The target is a nuclear transport factor 2 family protein from an Armatimonadota bacterium.

Target sequence: MTTQEIAVTLVELCRAGKLDEAYPTLFADNAVHIEGTGEVTTGLSAILANAEAFDAETAVSDVTVQGPFVHGDQFALHYAMTMTTKATGASMPFAEVALYEVSNGKIVSEKFLYGVG

Starting minibinder: NIRKEIDKLIKEFKEKRDKLLKILKKKGKEKLENQAKPLLDFIKYGEIPKYKKIRSFIKLLEQEIAKVSPEAKKIYEEAIKIAKKIHKLRKKLQ

All structures and binding outcomes here are computational predictions, and none has been measured.

## Design 1: positions 31, 49 and 60

The grip of the K31N+P49L+L60V variant on the target is predicted to loosen relative to the starting binder, our first reference. In the binder's helix 2, K31 rests against target G117, while N31 hydrogen-bonds to the backbone of G115 and G117. The loop residue P49 only grazes target E57, and leucine makes no lasting contact. In helix 3, V60 keeps the leucine's contacts with target T37, Y114 and V116 but misses G36. With three swaps at once, we cannot assign the loss to any one.

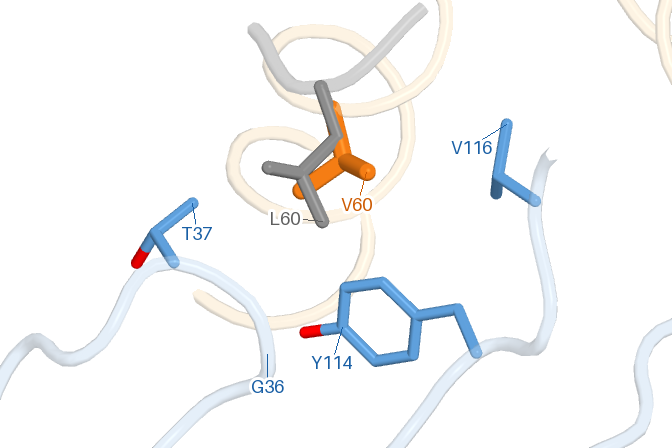
L60V beside target G36, T37, Y114 and V116, with the old side chain in gray, the new one in orange and target residues in blue. Only one of the repeated predictions is pictured each time, with dashes for its possible hydrogen bonds; the discussion ignores those that don't recur across predictions.

## Design 2: position 57

Introduce F57V and what you get is a predicted decline in binding. The phenylalanine, on helix 3, lies against target F94, Y114 and V116. Valine still touches the two aromatics but no longer reaches V116, and the binder's K59 and L60 lose target T37 and G36, respectively. A small, branched side chain probably covers too little of this hydrophobic patch.

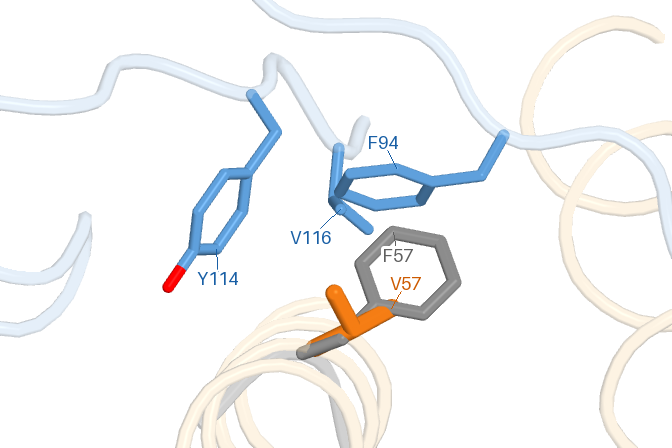
F57V with target F94, Y114 and V116.

## Design 3: position 35

The Q35E swap is expected to leave affinity about where it was. From helix 2, the glutamine hydrogen-bonds to the backbone of G115 and G117 in the target's C-terminal tail. Glutamate keeps the G117 bond and exchanges the other for packing on V116, while binder E64 slips off G117. The changes seem to balance, and the reference keeps Q35.

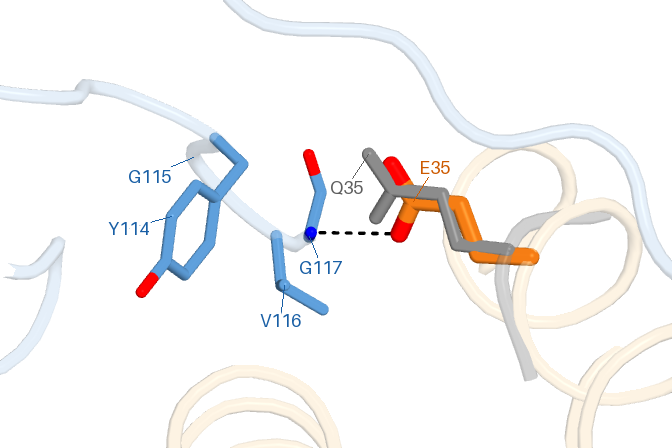
Q35E alongside target Y114, G115, V116 and G117.

## Design 4: position 35 again

After Q35T, the binder shows rough parity with the reference in predicted affinity. The shorter threonine gives up both of glutamine's hydrogen bonds, but it makes one to the backbone of target V116 and packs against that residue. Binder E64 again loses target G117. The tail apparently accepts several polar partners here, and Q35 stays.

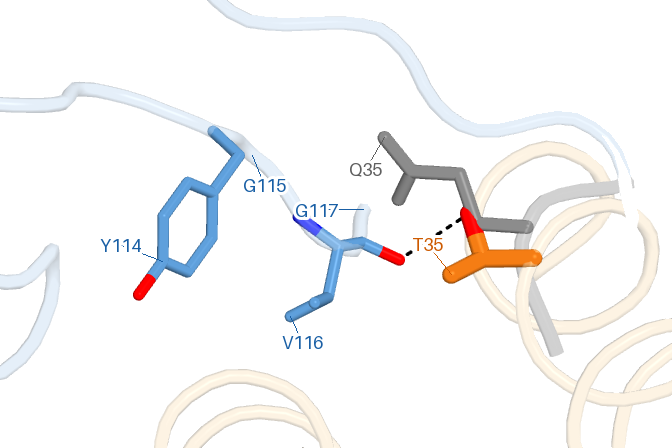
Q35T alongside target Y114, G115, V116 and G117.

## Design 5: positions 51 and 54

Y51F+I54E, applied to this binder, yields a far looser binder in the prediction. In the reference, the loop residue Y51 sits against target F54, and I54 on helix 3 sits against target M83. The variant cannot be placed reliably on the target, so there are no new contacts to read. Putting a carboxylate against methionine is a plausible cost, but the tyrosine loses its hydroxyl in the same design.

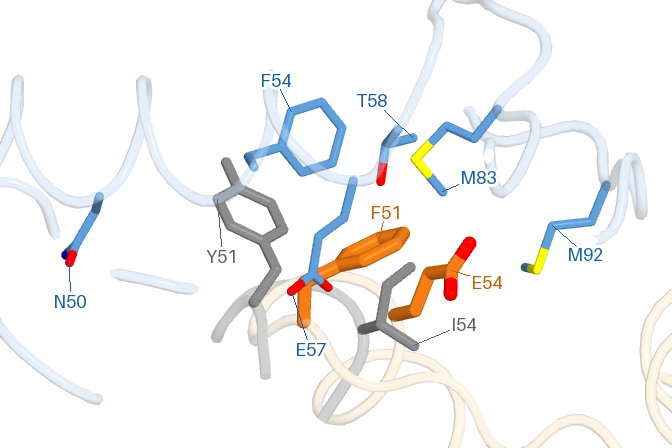
Y51F+I54E with target N50, F54, E57, T58, M83 and M92.

## Design 6: position 57 again

With F57Y, the modelled grip on the target tightens. Tyrosine keeps the phenylalanine's contacts with target F94, Y114 and V116 and also reaches M92. Elsewhere, binder L32 picks up target G117 and P49 picks up T85, while K59 lets go of T37. Taken with the valine result, this suggests that the patch rewards a full aromatic ring and has room for a hydroxyl. This design becomes the reference.

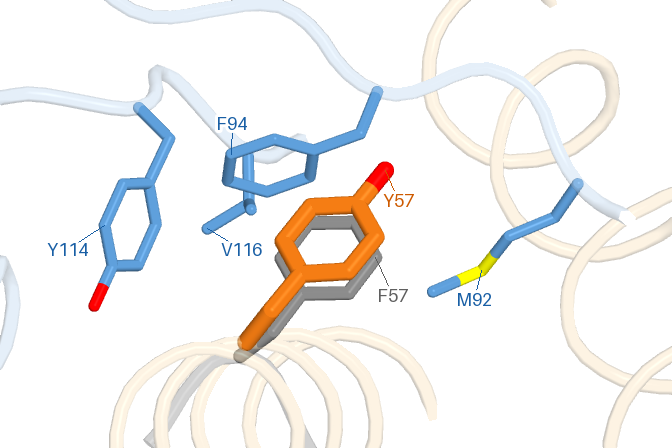
F57Y among target M92, F94, Y114 and V116.

## Design 7: positions 39, 64 and 90

Introduce L39A+E64G+R90E and computed binding declines. On helix 2, alanine scarcely reaches target M92, which the leucine packed against. Glycine in helix 3 gives up E64's contact with target V116, and on helix 4 glutamate loses R90's faint touch on target A87 and T88. Binder F42 gains target M83 and T84, among other shifts, but evidently too little is recovered. Lost packing and a glycine-weakened helix could both contribute.

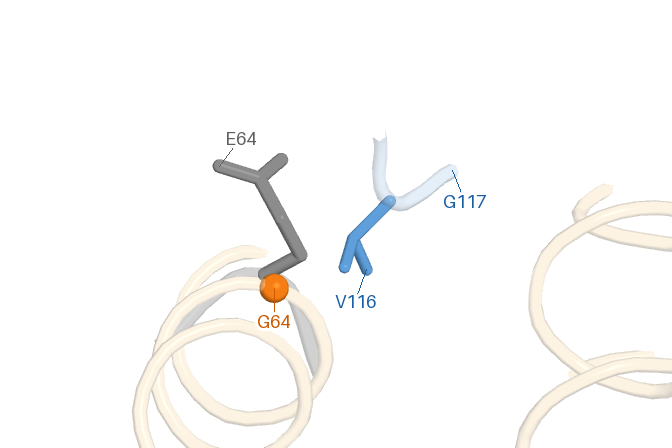
E64G near target V116 and G117.

## Design 8: positions 31, 38 and 39

The K31R+P38D+L39F combination boosts predicted affinity. All three swaps lie in helix 2. Arginine keeps the lysine's contact with target G117 and adds a hydrogen bond to the G115 backbone. D38 sits against target P93 as the proline did, and removing a proline may steady the helix. F39, despite its size, has only a light touch on target M92, where leucine packed properly.

Nearby, binder Q35 gains target V116 and F42 gains M83 and T84, while P49 loses T85 and Y51 loses N50. The credit belongs to the set, and all three swaps enter the reference.

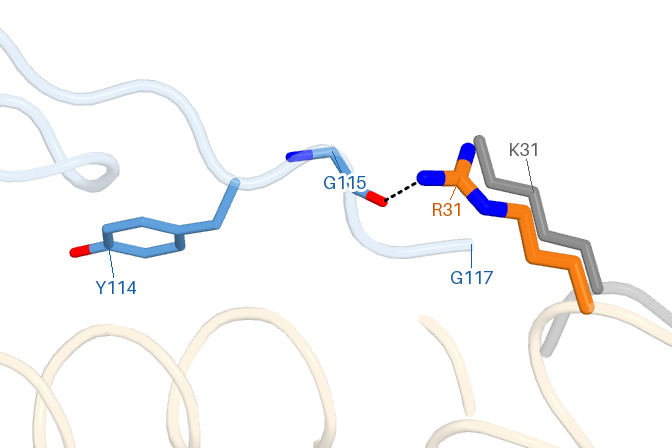
K31R beside target Y114, G115 and G117.

## Design 9: position 51 again

After Y51W, the binder shows a predicted loss in affinity relative to the reference. Tryptophan keeps the tyrosine's contact with target F54 and adds N50, and binder Y57 regains a contact with target M92 that had lapsed. However, binder R31 and L32 both lose target G117, and F42 loses T85. The larger ring may be accommodated only by shifting the binder at the expense of helix 2.

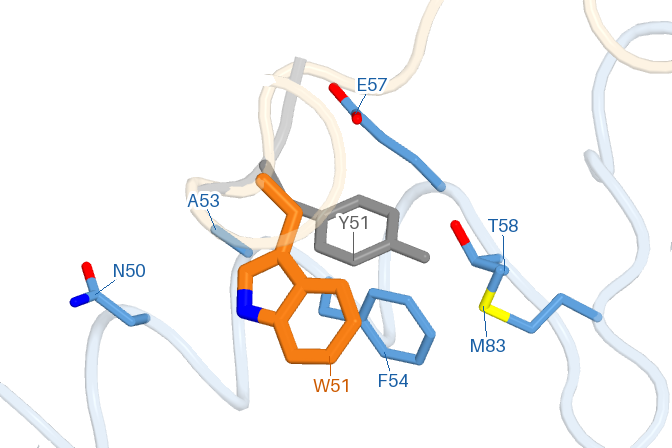
Y51W with target N50, A53, F54, E57, T58 and M83.

## Design 10: position 45

Y45H, applied to the reference, is expected to yield a looser binder. This loop tyrosine leans on target T88, which histidine only brushes. Binder F39 settles onto target M92, but R31, Q35 and K53 lose their packing on target G117, V116 and E35, respectively. The smaller, more polar ring probably supports this edge of the interface less well.

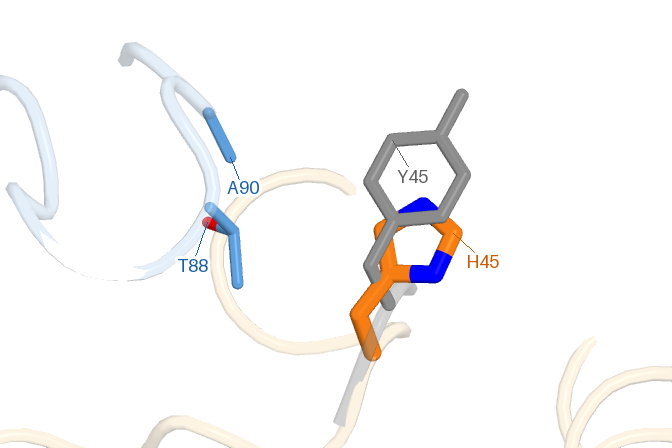
Y45H near target T88 and A90.

## Design 11: positions 7, 49 and 60

The predicted grip of the D7K+P49L+L60V variant loosens. Position 7, in helix 1, has no stable target contact with either residue. L49 loses the proline's slight touch on target E57 and T85, while V60 keeps the leucine's contacts with target T37, Y114 and V116. Amid other rearrangements, binder E47, K53 and I54 lose packing on target T85, E96 and M83, respectively. The proline may help shape the binder's loop, though P49L is never tested alone.

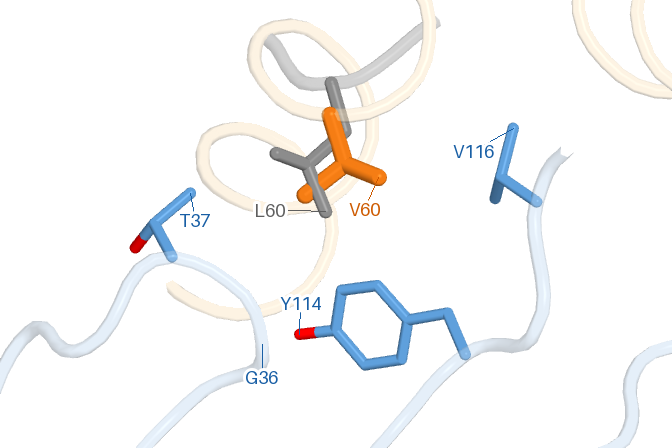
L60V with target G36, T37, Y114 and V116.

## Design 12: positions 56 and 60

Introduce S56N+L60V and what you get is an improvement in predicted binding. On helix 3, S56 touches target E35, T37 and Y114. Asparagine keeps those contacts, extends to E39, and hydrogen-bonds to both T37 and E39, as suits an amide that can donate and accept. Binder R55 also forms a salt bridge with target E39, and F39 packs on M92. V60 retains target Y114 and V116 but leaves T37, while binder L61 and E64 lose V116 and G117, respectively.

Since L60V also appears in two weaker designs, the new polar network is the likelier source of the gain, though neither swap is isolated. Both go into the reference.

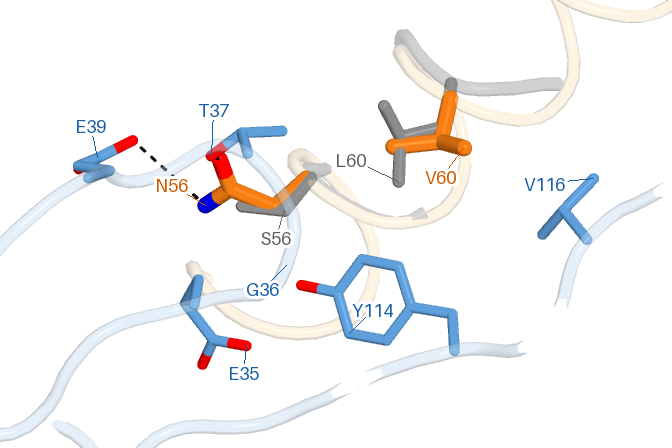
S56N+L60V with target E35, G36, T37, E39, Y114 and V116.

## Design 13: positions 67 and 77

The K67Q+E77K pair compromises computed affinity. These positions, in helices 3 and 4, have no lasting contact with the target before or after. Binder N56 gains a hydrogen bond to the backbone of target T37, while Y51, K52 and K53 lose packing on target T58, E35 and E96, respectively. The contacts do not explain how such remote swaps cause this.

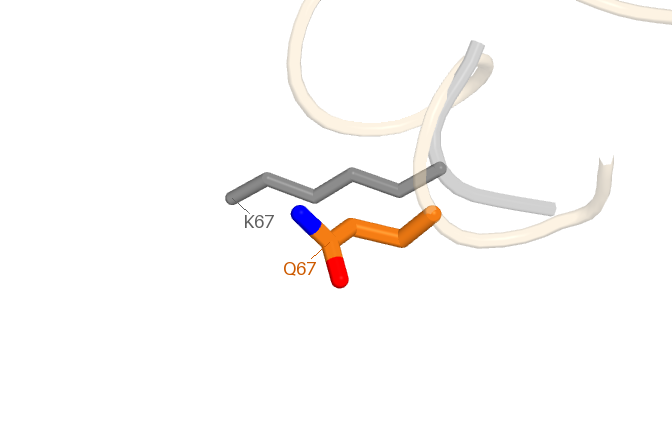
K67Q, with no target residue close enough to be drawn.

## Design 14: position 48

After I48P, the binder is predicted to lose affinity relative to the reference. The loop isoleucine makes no consistent target contact, and proline merely grazes target E57. The losses fall on its neighbors: binder F42 comes off target T85, and E47 comes off A87 and T88. Proline restricts the backbone, so it probably reshapes the stretch that presents these side chains.

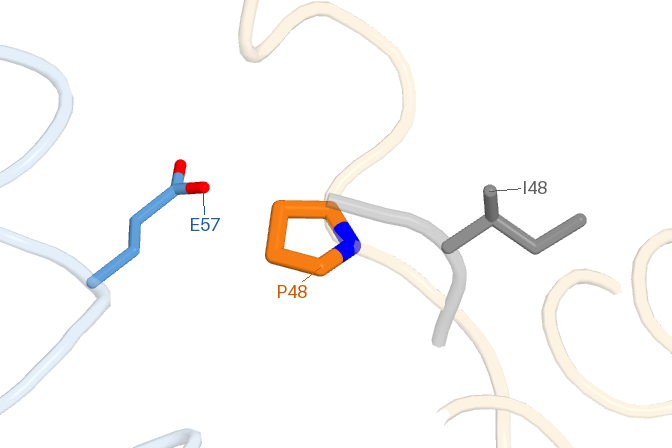
I48P near target E57, with the old binder laid onto the new pose.

## Design 15: positions 52 and 57

K52L+Y57D yields what is predicted to be a far looser binder. In the reference, K52 on helix 3 packs against target E35, E39 and N50 and hydrogen-bonds to T41, while Y57 covers target F94, Y114 and V116. The variant has no trustworthy docked position. Both swaps look ill-matched, since leucine removes a positive charge from an acidic patch and aspartate brings a negative one to a hydrophobic patch, but their effects cannot be separated.

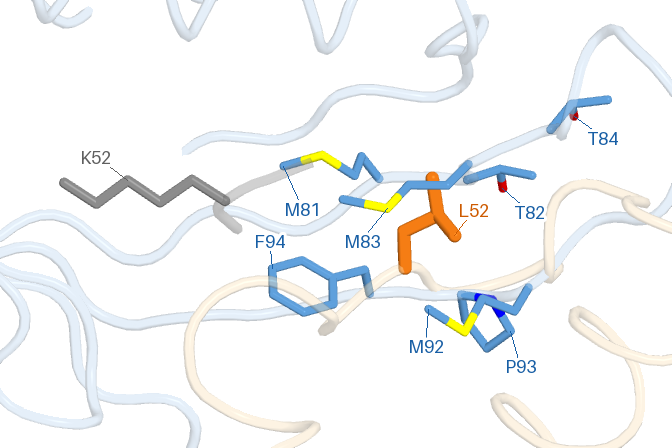
K52L, with the variant laid onto the earlier design's pose, and target M81, T82, M83, T84, M92, P93 and F94.

## Design 16: position 47

The modelled grip of the E47A variant on the target loosens. The loop glutamate lies across target T85, A87 and T88, and alanine keeps only the threonines. Binder Y51 also shifts toward target N50, leaving E57 and T58 and breaking its hydrogen bond to T58. The longer side chain seems to help seat the whole loop, even without a salt bridge to the target.

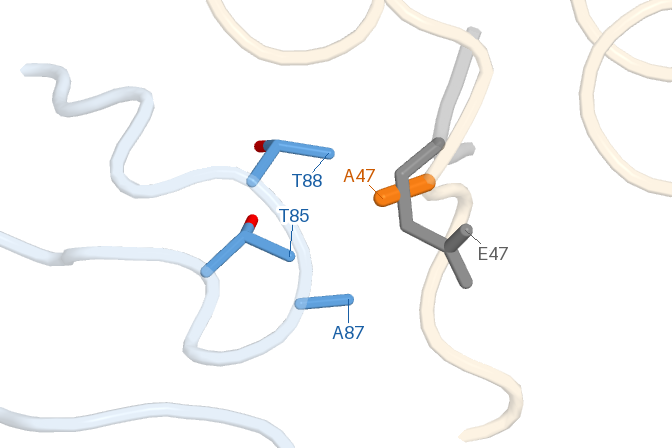
E47A with target T85, A87 and T88.

## What the target wants

The best design overall is design 12, which carries K31R+P38D+L39F+S56N+F57Y+L60V. It has a confidently modelled interface and is predicted to bind far better than the starting binder.

Final sequence: NIRKEIDKLIKEFKEKRDKLLKILKKKGKERLENQAKDFLDFIKYGEIPKYKKIRNYIKVLEQEIAKVSPEAKKIYEEAIKIAKKIHKLRKKLQ

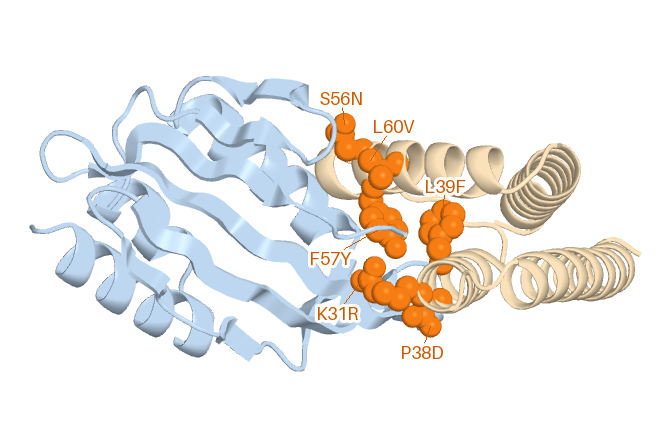
The whole final complex, with the target in pale blue, the binder in pale orange and side chains that differ from the start as orange spheres.

The predictions favor an aromatic ring at binder position 57, best of those tried as tyrosine, over target F94, Y114 and V116, with V60 alongside. Further hydrophobic packing comes from binder F39 and F42 around target M92, and from I54 on M83.

Toward the target's acidic strands, they favor basic and hydrogen-bonding side chains. Binder K53 pairs with target E35 and E96, R55 pairs with E39, K52 bonds to T41, and N56 bonds to T37 and E39. The target's tail offers backbone hydrogen bonds to binder R31 and Q35, and position 35 tolerates glutamate or threonine as well.

In the binder's loop, the predictions favor keeping Y45 and E47 against the target's T85 to T88 stretch, Y51 against target F54 and T58, and the backbone as it stands at I48 and P49. They argue against shrinking the side chains at 45, 47 or 57, enlarging Y51 to tryptophan, or putting proline at 48. The largest predicted losses come from the two double swaps that place an acid at a hydrophobic contact, position 54 or 57, so those are the combinations most worth avoiding.